# Changing a minibinder against a replicative helicase

The target is a replicative helicase.

Target sequence: MINEQPQPKEGALPLASEFVKKIKEERTAGLPPRSVYDAYRGIKLDDALDYITELGKLREERFSLDNDTLALGYAKAVSWLLALPHPEIDDPMKGLIVTGETGTGKTLLVTLLRDLSEMLGVQRPFYDGVNSRRTMKPFLWNGETHALWHMADLMDSTDGRYTALDYRVLHIGDLGSEPATFQRYGNKASLADLINQRSDYGYRDAPIVATTNLPWSELQRYGDRAVSRLRGDCIEVRLVGVPDHRMNRTKTSI

Starting binder: MSEEDFSRIIRITLRSAAEGVSMLKAGASHDAVNARIAEVAGEIEDEELRNTYLTQAMTILAPR

Structure prediction before any mutation:
Amino acid sequence: MINEQPQPKEGALPLASEFVKKIKEERTAGLPPRSVYDAYRGIKLDDALDYITELGKLREERFSLDNDTLALGYAKAVSWLLALPHPEIDDPMKGLIVTGETGTGKTLLVTLLRDLSEMLGVQRPFYDGVNSRRTMKPFLWNGETHALWHMADLMDSTDGRYTALDYRVLHIGDLGSEPATFQRYGNKASLADLINQRSDYGYRDAPIVATTNLPWSELQRYGDRAVSRLRGDCIEVRLVGVPDHRMNRTKTSI
Amino acid sequence: MSEEDFSRIIRITLRSAAEGVSMLKAGASHDAVNARIAEVAGEIEDEELRNTYLTQAMTILAPR
């Protein structure tokens, strides 16, 4: 599932036998626990928040985490990235979905998380079929892959194999901004199929990193199965916009 | 590499990146930014730390 690799032959869909093999190999791989990984790195949340703030300022001069609600969202997202303890994160090996209305900085957050991951050299254990075990790999994603790009890739597939299935970490920008279905030359596409296939493979080895402007009620356009899987496979970070109207100029801490 | 050395290199990189962005906004070329990166790298005596800095700073300040 590495986009940097040549495309494998048709029929690379997740199979039950691959799942069973993966489970057995996890039990025998000897990979360090995630908490050992993070303890080995020794990166503190407060320092990581300083780092991501400075990375944010490089991209947007006025970027800050002065807003408490925004800072809490960033703290959760950074805790997810670095596998730090957080009360709302049950499994940091899950993917991430950043929710919130247009203009709340969802794309910036996902961009900054990738910048931070690259800077800190964050790695996650991923199944390596060549060596039949899990190995530590960079935890990075292609920040330019939006929902429309993935839908076009699905429509261009003639052998049932999508480029999106090859990404180790699948980024889906603006999930829900694409047409609910798209038809070209008799083919019909929906990102629900992609979501379901990633979930079938397992969120630890096929995590999704997504942004969406849509509430969960509108994401139901993908159907109950895909939405349930997305919700179960991802940690949600909800961003709430800072009121920009003058009547809400009071800066109260929580 | 110690945790303290790693944290120190990250902060050097971020300070250098902020300088590089400021230089680009003022009309400096990417060659001038790269020369400044090399100058900062020359002040880092440890080879492992210097290579970490170079990798990070050149990644952050790459064109585009």
């Amino acid at each position: 599932m590495i986009n940097e690799q040549p495309q494998p032959k048709e029929g690379a869909l997740p199979l039950a036998s691959e799942f069973v093999k993966k489970i057995k190999e996890e039990r025998t791989a000897g990979l360090p626990p995630r908490s050992v990984y993070d303890a080995y790195r020794g990166i503190k949340l407060d320092d990581a928040l300083d780092y991501i703030t400075e990375l944010g300022k490089l991209r947007e001069e006025r970027f800050s985490l002065d807003n408490d609600t925004l800072a809490l969202g960033y703290a959760k997202a950074v805790s997810w990235l670095l596998a730090l303890p957080h009360p709302e994160i049950d499994d940091p090996m899950k993917g991430l979905i950043v929710t919130g209305e247009t203009g709340t900085g969802k794309t910036l957050l996902v961009t900054l998380l990738r910048d931070l991951s690259e800077m800190l050299g964050v790695q996650r254990p991923f199944y390596d079929g060549v060596n039949s075990r899990r190995t530590m790999k960079p935890f990075l994603w292609n920040g330019e892959t939006h929902a429309l790009w993935h839908m076009a890739d699905l429509m261009d597939s003639t052998d049932g194999r999508y480029t999106a299935l090859d990404y180790r970490v699948l980024h889906i920008g603006d999930l829900g901004s694409e047409p609910a279905t798209f038809q070209r030359y008799g083919n019909k596409a929906s990102l629900a199929d992609l979501i379901n296939q990633r979930s079938d493979y397992g969120y630890r080895d096929a995590p999704i990193v997504a942004t969406t402007n849509l509430p969960w009620s509108e994401l139901q356009r993908y159907g109950d199965r895909a939405v349930s899987r997305l919700r179960g496979d991802c940690i949600e970070v909800r961003l709430v916009g800072v009121p920009d109207h003058r009547m809400n100029r009071t800066k109260t801490s929580i | 590499m110690s945790e303290e050395d790693f944290s120190r290199i990250i902060r050097i990189t971020l300070r250098s990146a902020a300088e590089g962005v400021s230089m680009l906004k003022a009309g400096a070329s990417h060659d001038a930014v790269n020369a400044r990166i090399a100058e900062v790298a020359g002040e880092i005596e440890d080879e492992e730390l210097r290579n970490t800095y170079l990798t990070q700073a050149m990644t952050i300040l790459a064109p585009r």

Every structure and every change in binding described here is computed, not measured.

## The first helix and the tail

Q: What does I10T, in the binder's first helix, do?

A: It comes out far ahead in the prediction and becomes the parent sequence. Ile10 rests against the target's Tyr51, Met119 and Leu120, while Thr10 keeps only the first two. The binder shifts: its Gln56 trades a hydrogen bond to the backbone of target Met119 for packing against that residue, and its Thr59 meets target Glu118. Its Lys25 loses a salt bridge to target Glu61, and its Glu3 nears the like-charged target Asp47. The smaller side chain may let the binder seat better overall.

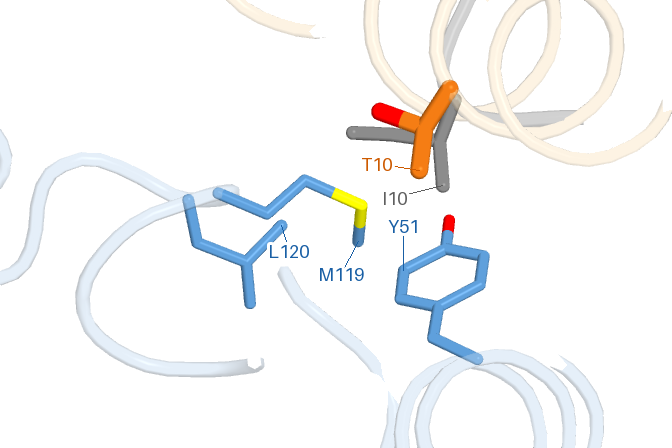
I10T beside target Tyr51, Met119 and Leu120, with the old side chain gray, the new one orange and target residues blue. Only one of the repeated predictions is pictured each time, with dashes for its possible hydrogen bonds; the text goes by what most predictions agree on, which may be fewer bonds.

Q: How does A17Y, further along that helix, fare?

A: It ranks far worse. Ala17 lies against target Leu58, whereas with tyrosine the binder cannot be placed reliably. The ring probably needs more room than there is.

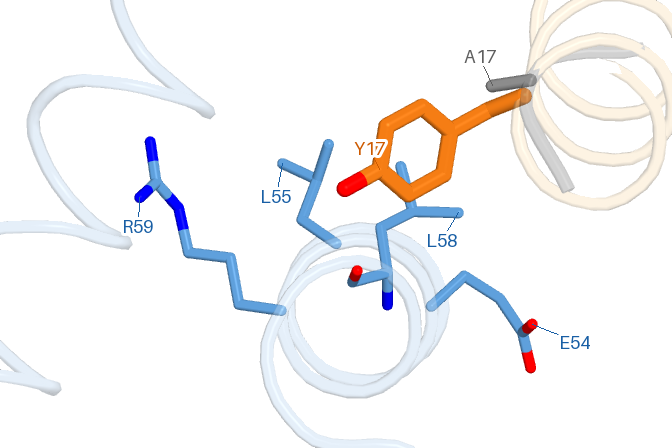
A17Y overlaid on the parent's pose, near target Glu54, Leu55, Leu58 and Arg59.

Q: What about R64K, at the tip of the binder's tail?

A: The modelled interaction gets much weaker. Arg64 forms salt bridges with target Asp115 and Glu118, although it also sits near the target's positive Arg59 and Arg114. Lysine yields no dependable arrangement, perhaps because it keeps the repulsion while bridging the acids less well.

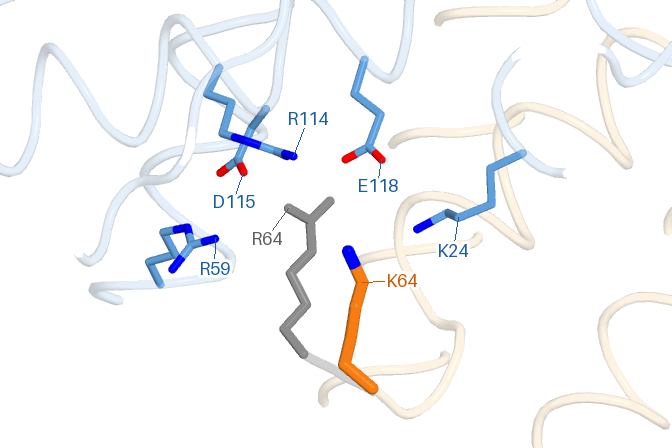
R64K overlaid on the parent's pose, near target Arg59, Arg114, Asp115 and Glu118.

Q: Back in the first helix, what follows from T10Q?

A: The design falls far behind in the prediction. Thr10 fits against target Tyr51 and Met119, but glutamine leaves the binder's position uncertain. Since threonine beats both isoleucine and glutamine, small size seems to matter more than polarity.

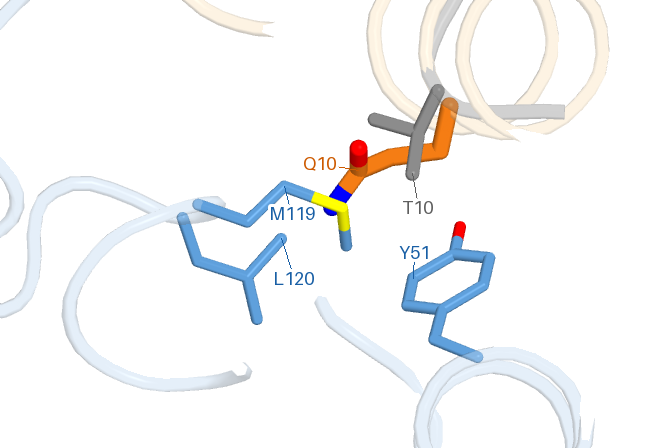
T10Q overlaid on the parent's pose, near target Tyr51, Met119 and Leu120.

Q: And A18F, in the same helix?

A: This ranks much worse, with no convincing placement. Ala18 only grazes target Leu58, so its contacts explain little; the ring might disturb the binder's own packing.

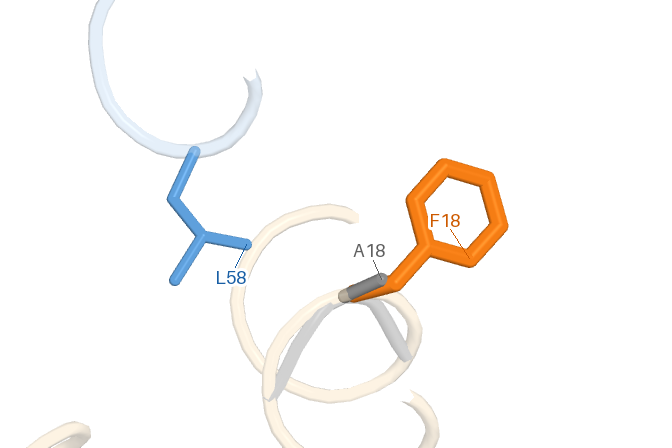
A18F overlaid on the parent's pose, near target Leu58.

Q: What happens with R64F in the tail?

A: The modelled interaction gets stronger, and this becomes the parent sequence. Arginine's salt bridges and repulsions both disappear, and Phe64 settles against target Leu58 and Arg59. A ring lying on their hydrocarbon portions plausibly suits the site better than either positive side chain does.

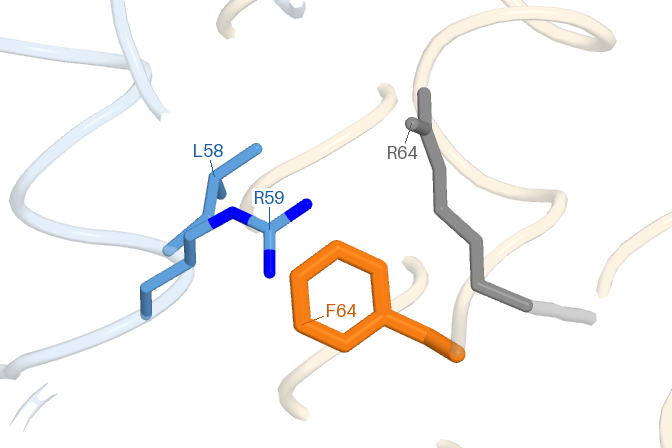
R64F beside target Leu58 and Arg59.

## Around the target's Leu58 and Met119

Q: What does I60R do in the binder's third helix?

A: It comes out far behind in the prediction. Ile60 touches target Leu55 and Met119, and the arginine variant finds no reliable fit. A long, charged side chain is probably costly to bury against these nonpolar residues.

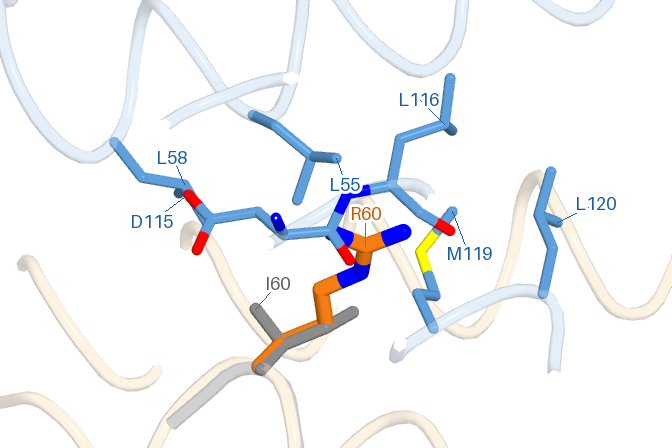
I60R overlaid on the parent's pose, near target Leu55, Leu58 and Met119.

Q: One turn earlier, how does Q56S compare?

A: It ranks far worse. Gln56 leans on target Met119, which the shorter serine scarcely reaches. That lost packing is the likely cost.

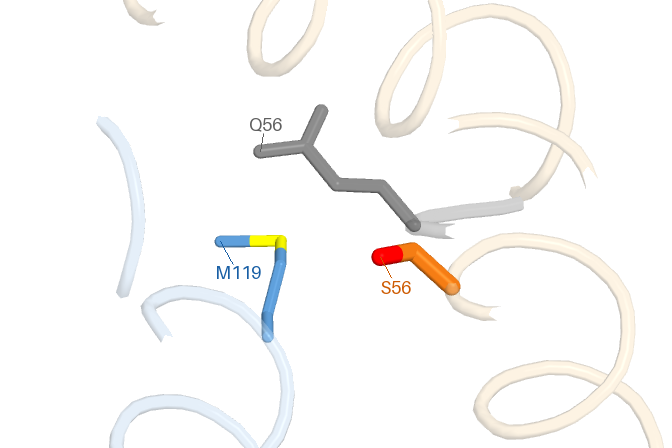
Q56S beside target Met119.

Q: What comes of V21M, in the first helix?

A: The prediction is about level, so the parent sequence stays. Both valine and methionine contact target Leu58, and the extra length finds no new partner.

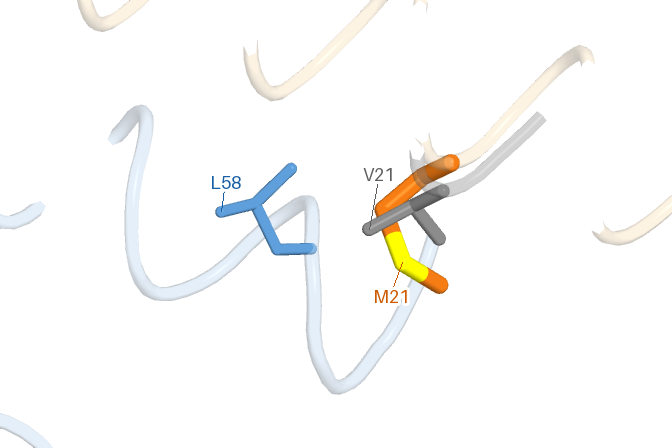
V21M beside target Leu58.

Q: How does the third helix take I60V?

A: This change ranks better and is carried forward. Val60 keeps isoleucine's contacts with target Leu55 and Met119, so the contacts alone do not explain the gain. A nonpolar side chain one carbon smaller may fit more comfortably.

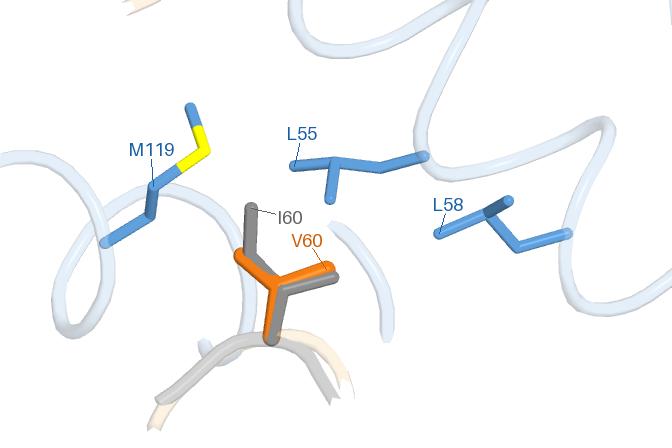
I60V beside target Leu55, Leu58 and Met119.

Q: Next door, what is the effect of T59Y?

A: The round is roughly a tie, and Thr59 stays. The binder shifts, but tyrosine rests on target Glu118 as threonine does, apparently gaining nothing from its ring.

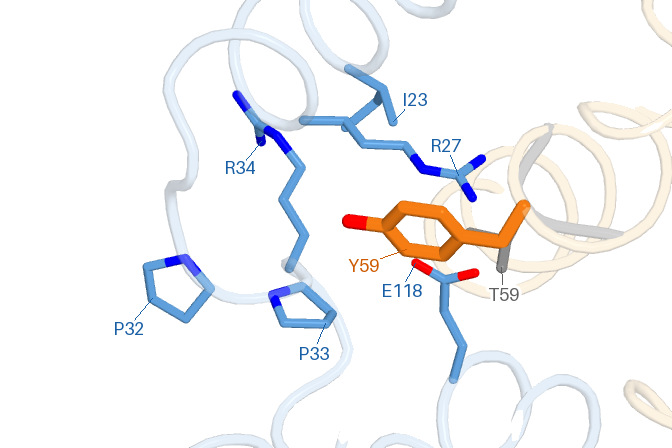
T59Y with target Arg27, Pro33, Arg34 and Glu118.

## Along the two contacting helices

Q: What does L14D do in the middle of the first helix?

A: The modelled interaction becomes far weaker. Leu14 nestles among target Tyr51, Glu54, Leu55 and Met119, and with aspartate no trustworthy complex emerges. The change probably removes packing while putting a negative charge beside target Glu54.

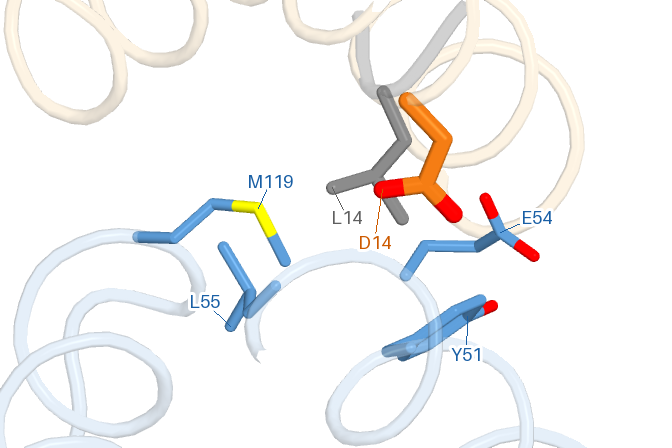
L14D overlaid on the parent's pose, near target Tyr51, Glu54, Leu55 and Met119.

Q: And S7D, two turns earlier?

A: It ranks about the same and is not kept. Aspartate preserves serine's hydrogen bond to target Tyr51, and its charge lies near target Asp47 at no evident net cost.

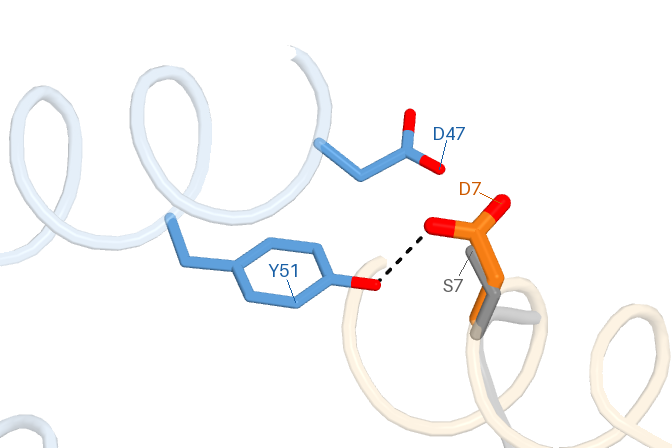
S7D beside target Asp47 and Tyr51.

Q: Where does T59V, in the third helix, land?

A: It draws about level in the prediction, leaving the parent sequence unchanged. Valine resembles threonine in shape and also touches target Glu118, suggesting that the hydroxyl is dispensable.

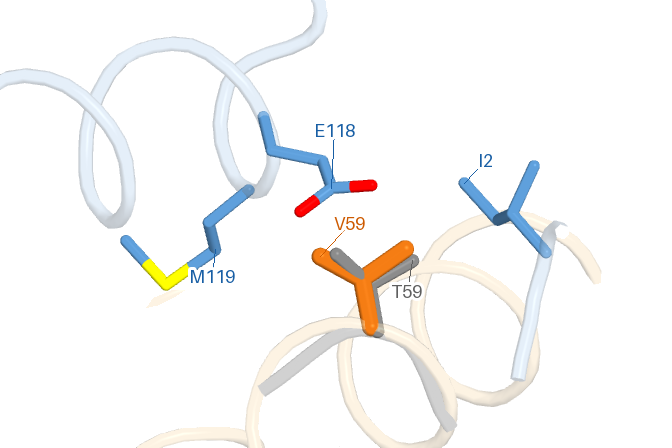
T59V with target Ile2, Glu118 and Met119.

Q: What about L14E in the first helix?

A: It ranks far worse. Leucine's packing around target Tyr51 and Leu55 gives way to an uncertain placement. Glutamate reaches further than aspartate but presumably brings the same unwelcome charge.

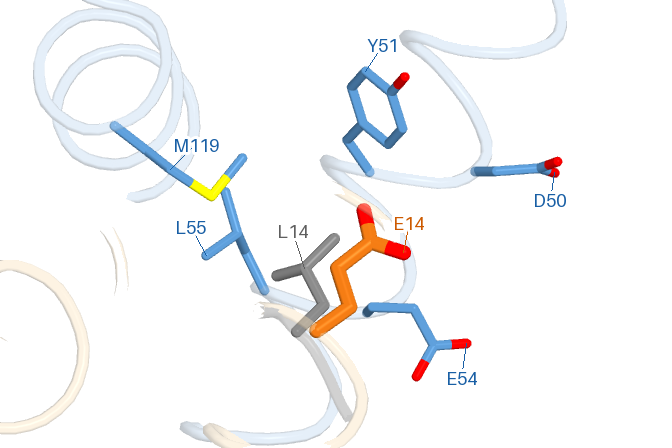
L14E overlaid on the parent's pose, near target Tyr51, Glu54, Leu55 and Met119.

Q: How does R11N, one turn earlier, compare?

A: The design comes out far behind in the prediction. Arg11 makes salt bridges with target Asp47 and Asp50 and lies against Asp50 and Tyr51. In a shifted pose, Asn11 instead hydrogen-bonds to the backbone of target Gly42 and Lys44 and touches Ile43 and Lys44. These contacts seem a poor substitute for the paired charges.

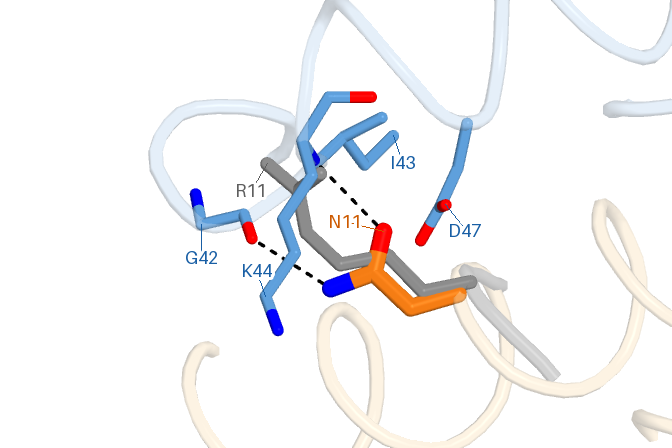
R11N with target Gly42, Ile43, Lys44 and Asp47.

Q: What follows from L14R, in the same helix?

A: The modelled interaction gets much weaker. Arginine could in principle pair with target Glu54, one of leucine's neighbours, yet the binder has no well-defined position. With both signs of charge ranking poorly, this site appears to need nonpolar packing.

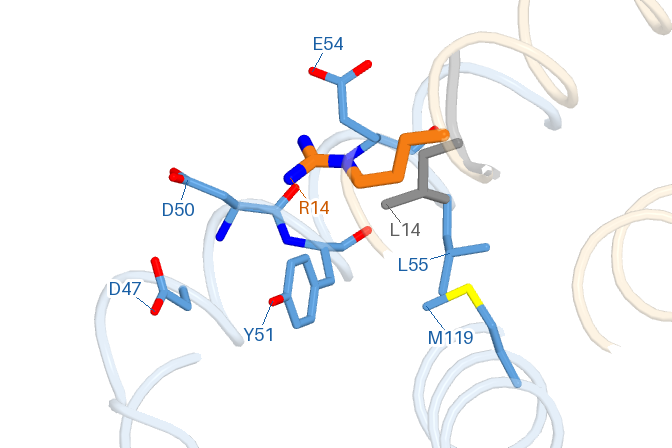
L14R overlaid on the parent's pose, near target Asp50, Tyr51, Glu54 and Leu55.

Q: Near the start of that helix, what does F6I do?

A: The ranking hardly moves, and Phe6 stays. Phenylalanine contacts target Leu120, whereas isoleucine only brushes target Tyr51. The binder shifts and its Glu3 meets target Lys44, which may offset the loss.

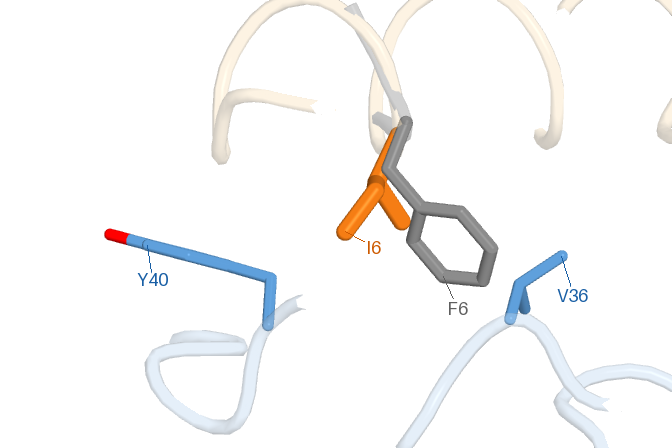
F6I with target Val36 and Tyr40.

## The whole interface

The best design carries I10T, I60V and R64F, and it ranks far better than the start, with a confidently predicted interface.

Its sequence: MSEEDFSRITRITLRSAAEGVSMLKAGASHDAVNARIAEVAGEIEDEELRNTYLTQAMTVLAPF

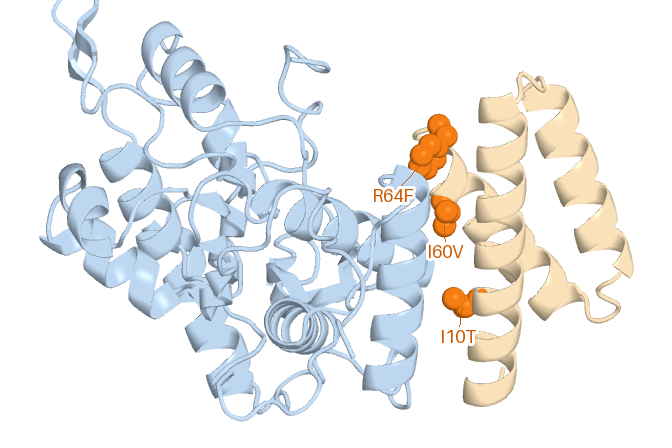
The final complex, with the target pale blue, the binder pale orange and side chains that differ from the start as orange spheres.

The predictions favor a binder that covers the target's Tyr51, Leu55, Leu58 and Met119 with closely fitting, uncharged side chains. On the binder, that means leucine at 14, compact threonine at 10, valine at 60 and alanine at 17. Around this core, they favor Arg11 for pairing with target Asp47 and Asp50, Gln56 for reaching target Met119, and Phe64 for lying against target Leu58 and Arg59. Binder positions 6, 7, 21 and 59 tolerate the alternatives tried.

The predictions argue against charge at binder positions 14 and 60, large rings at 17 and 18, longer side chains at 10, shorter ones at 11 and 56, and lysine at 64.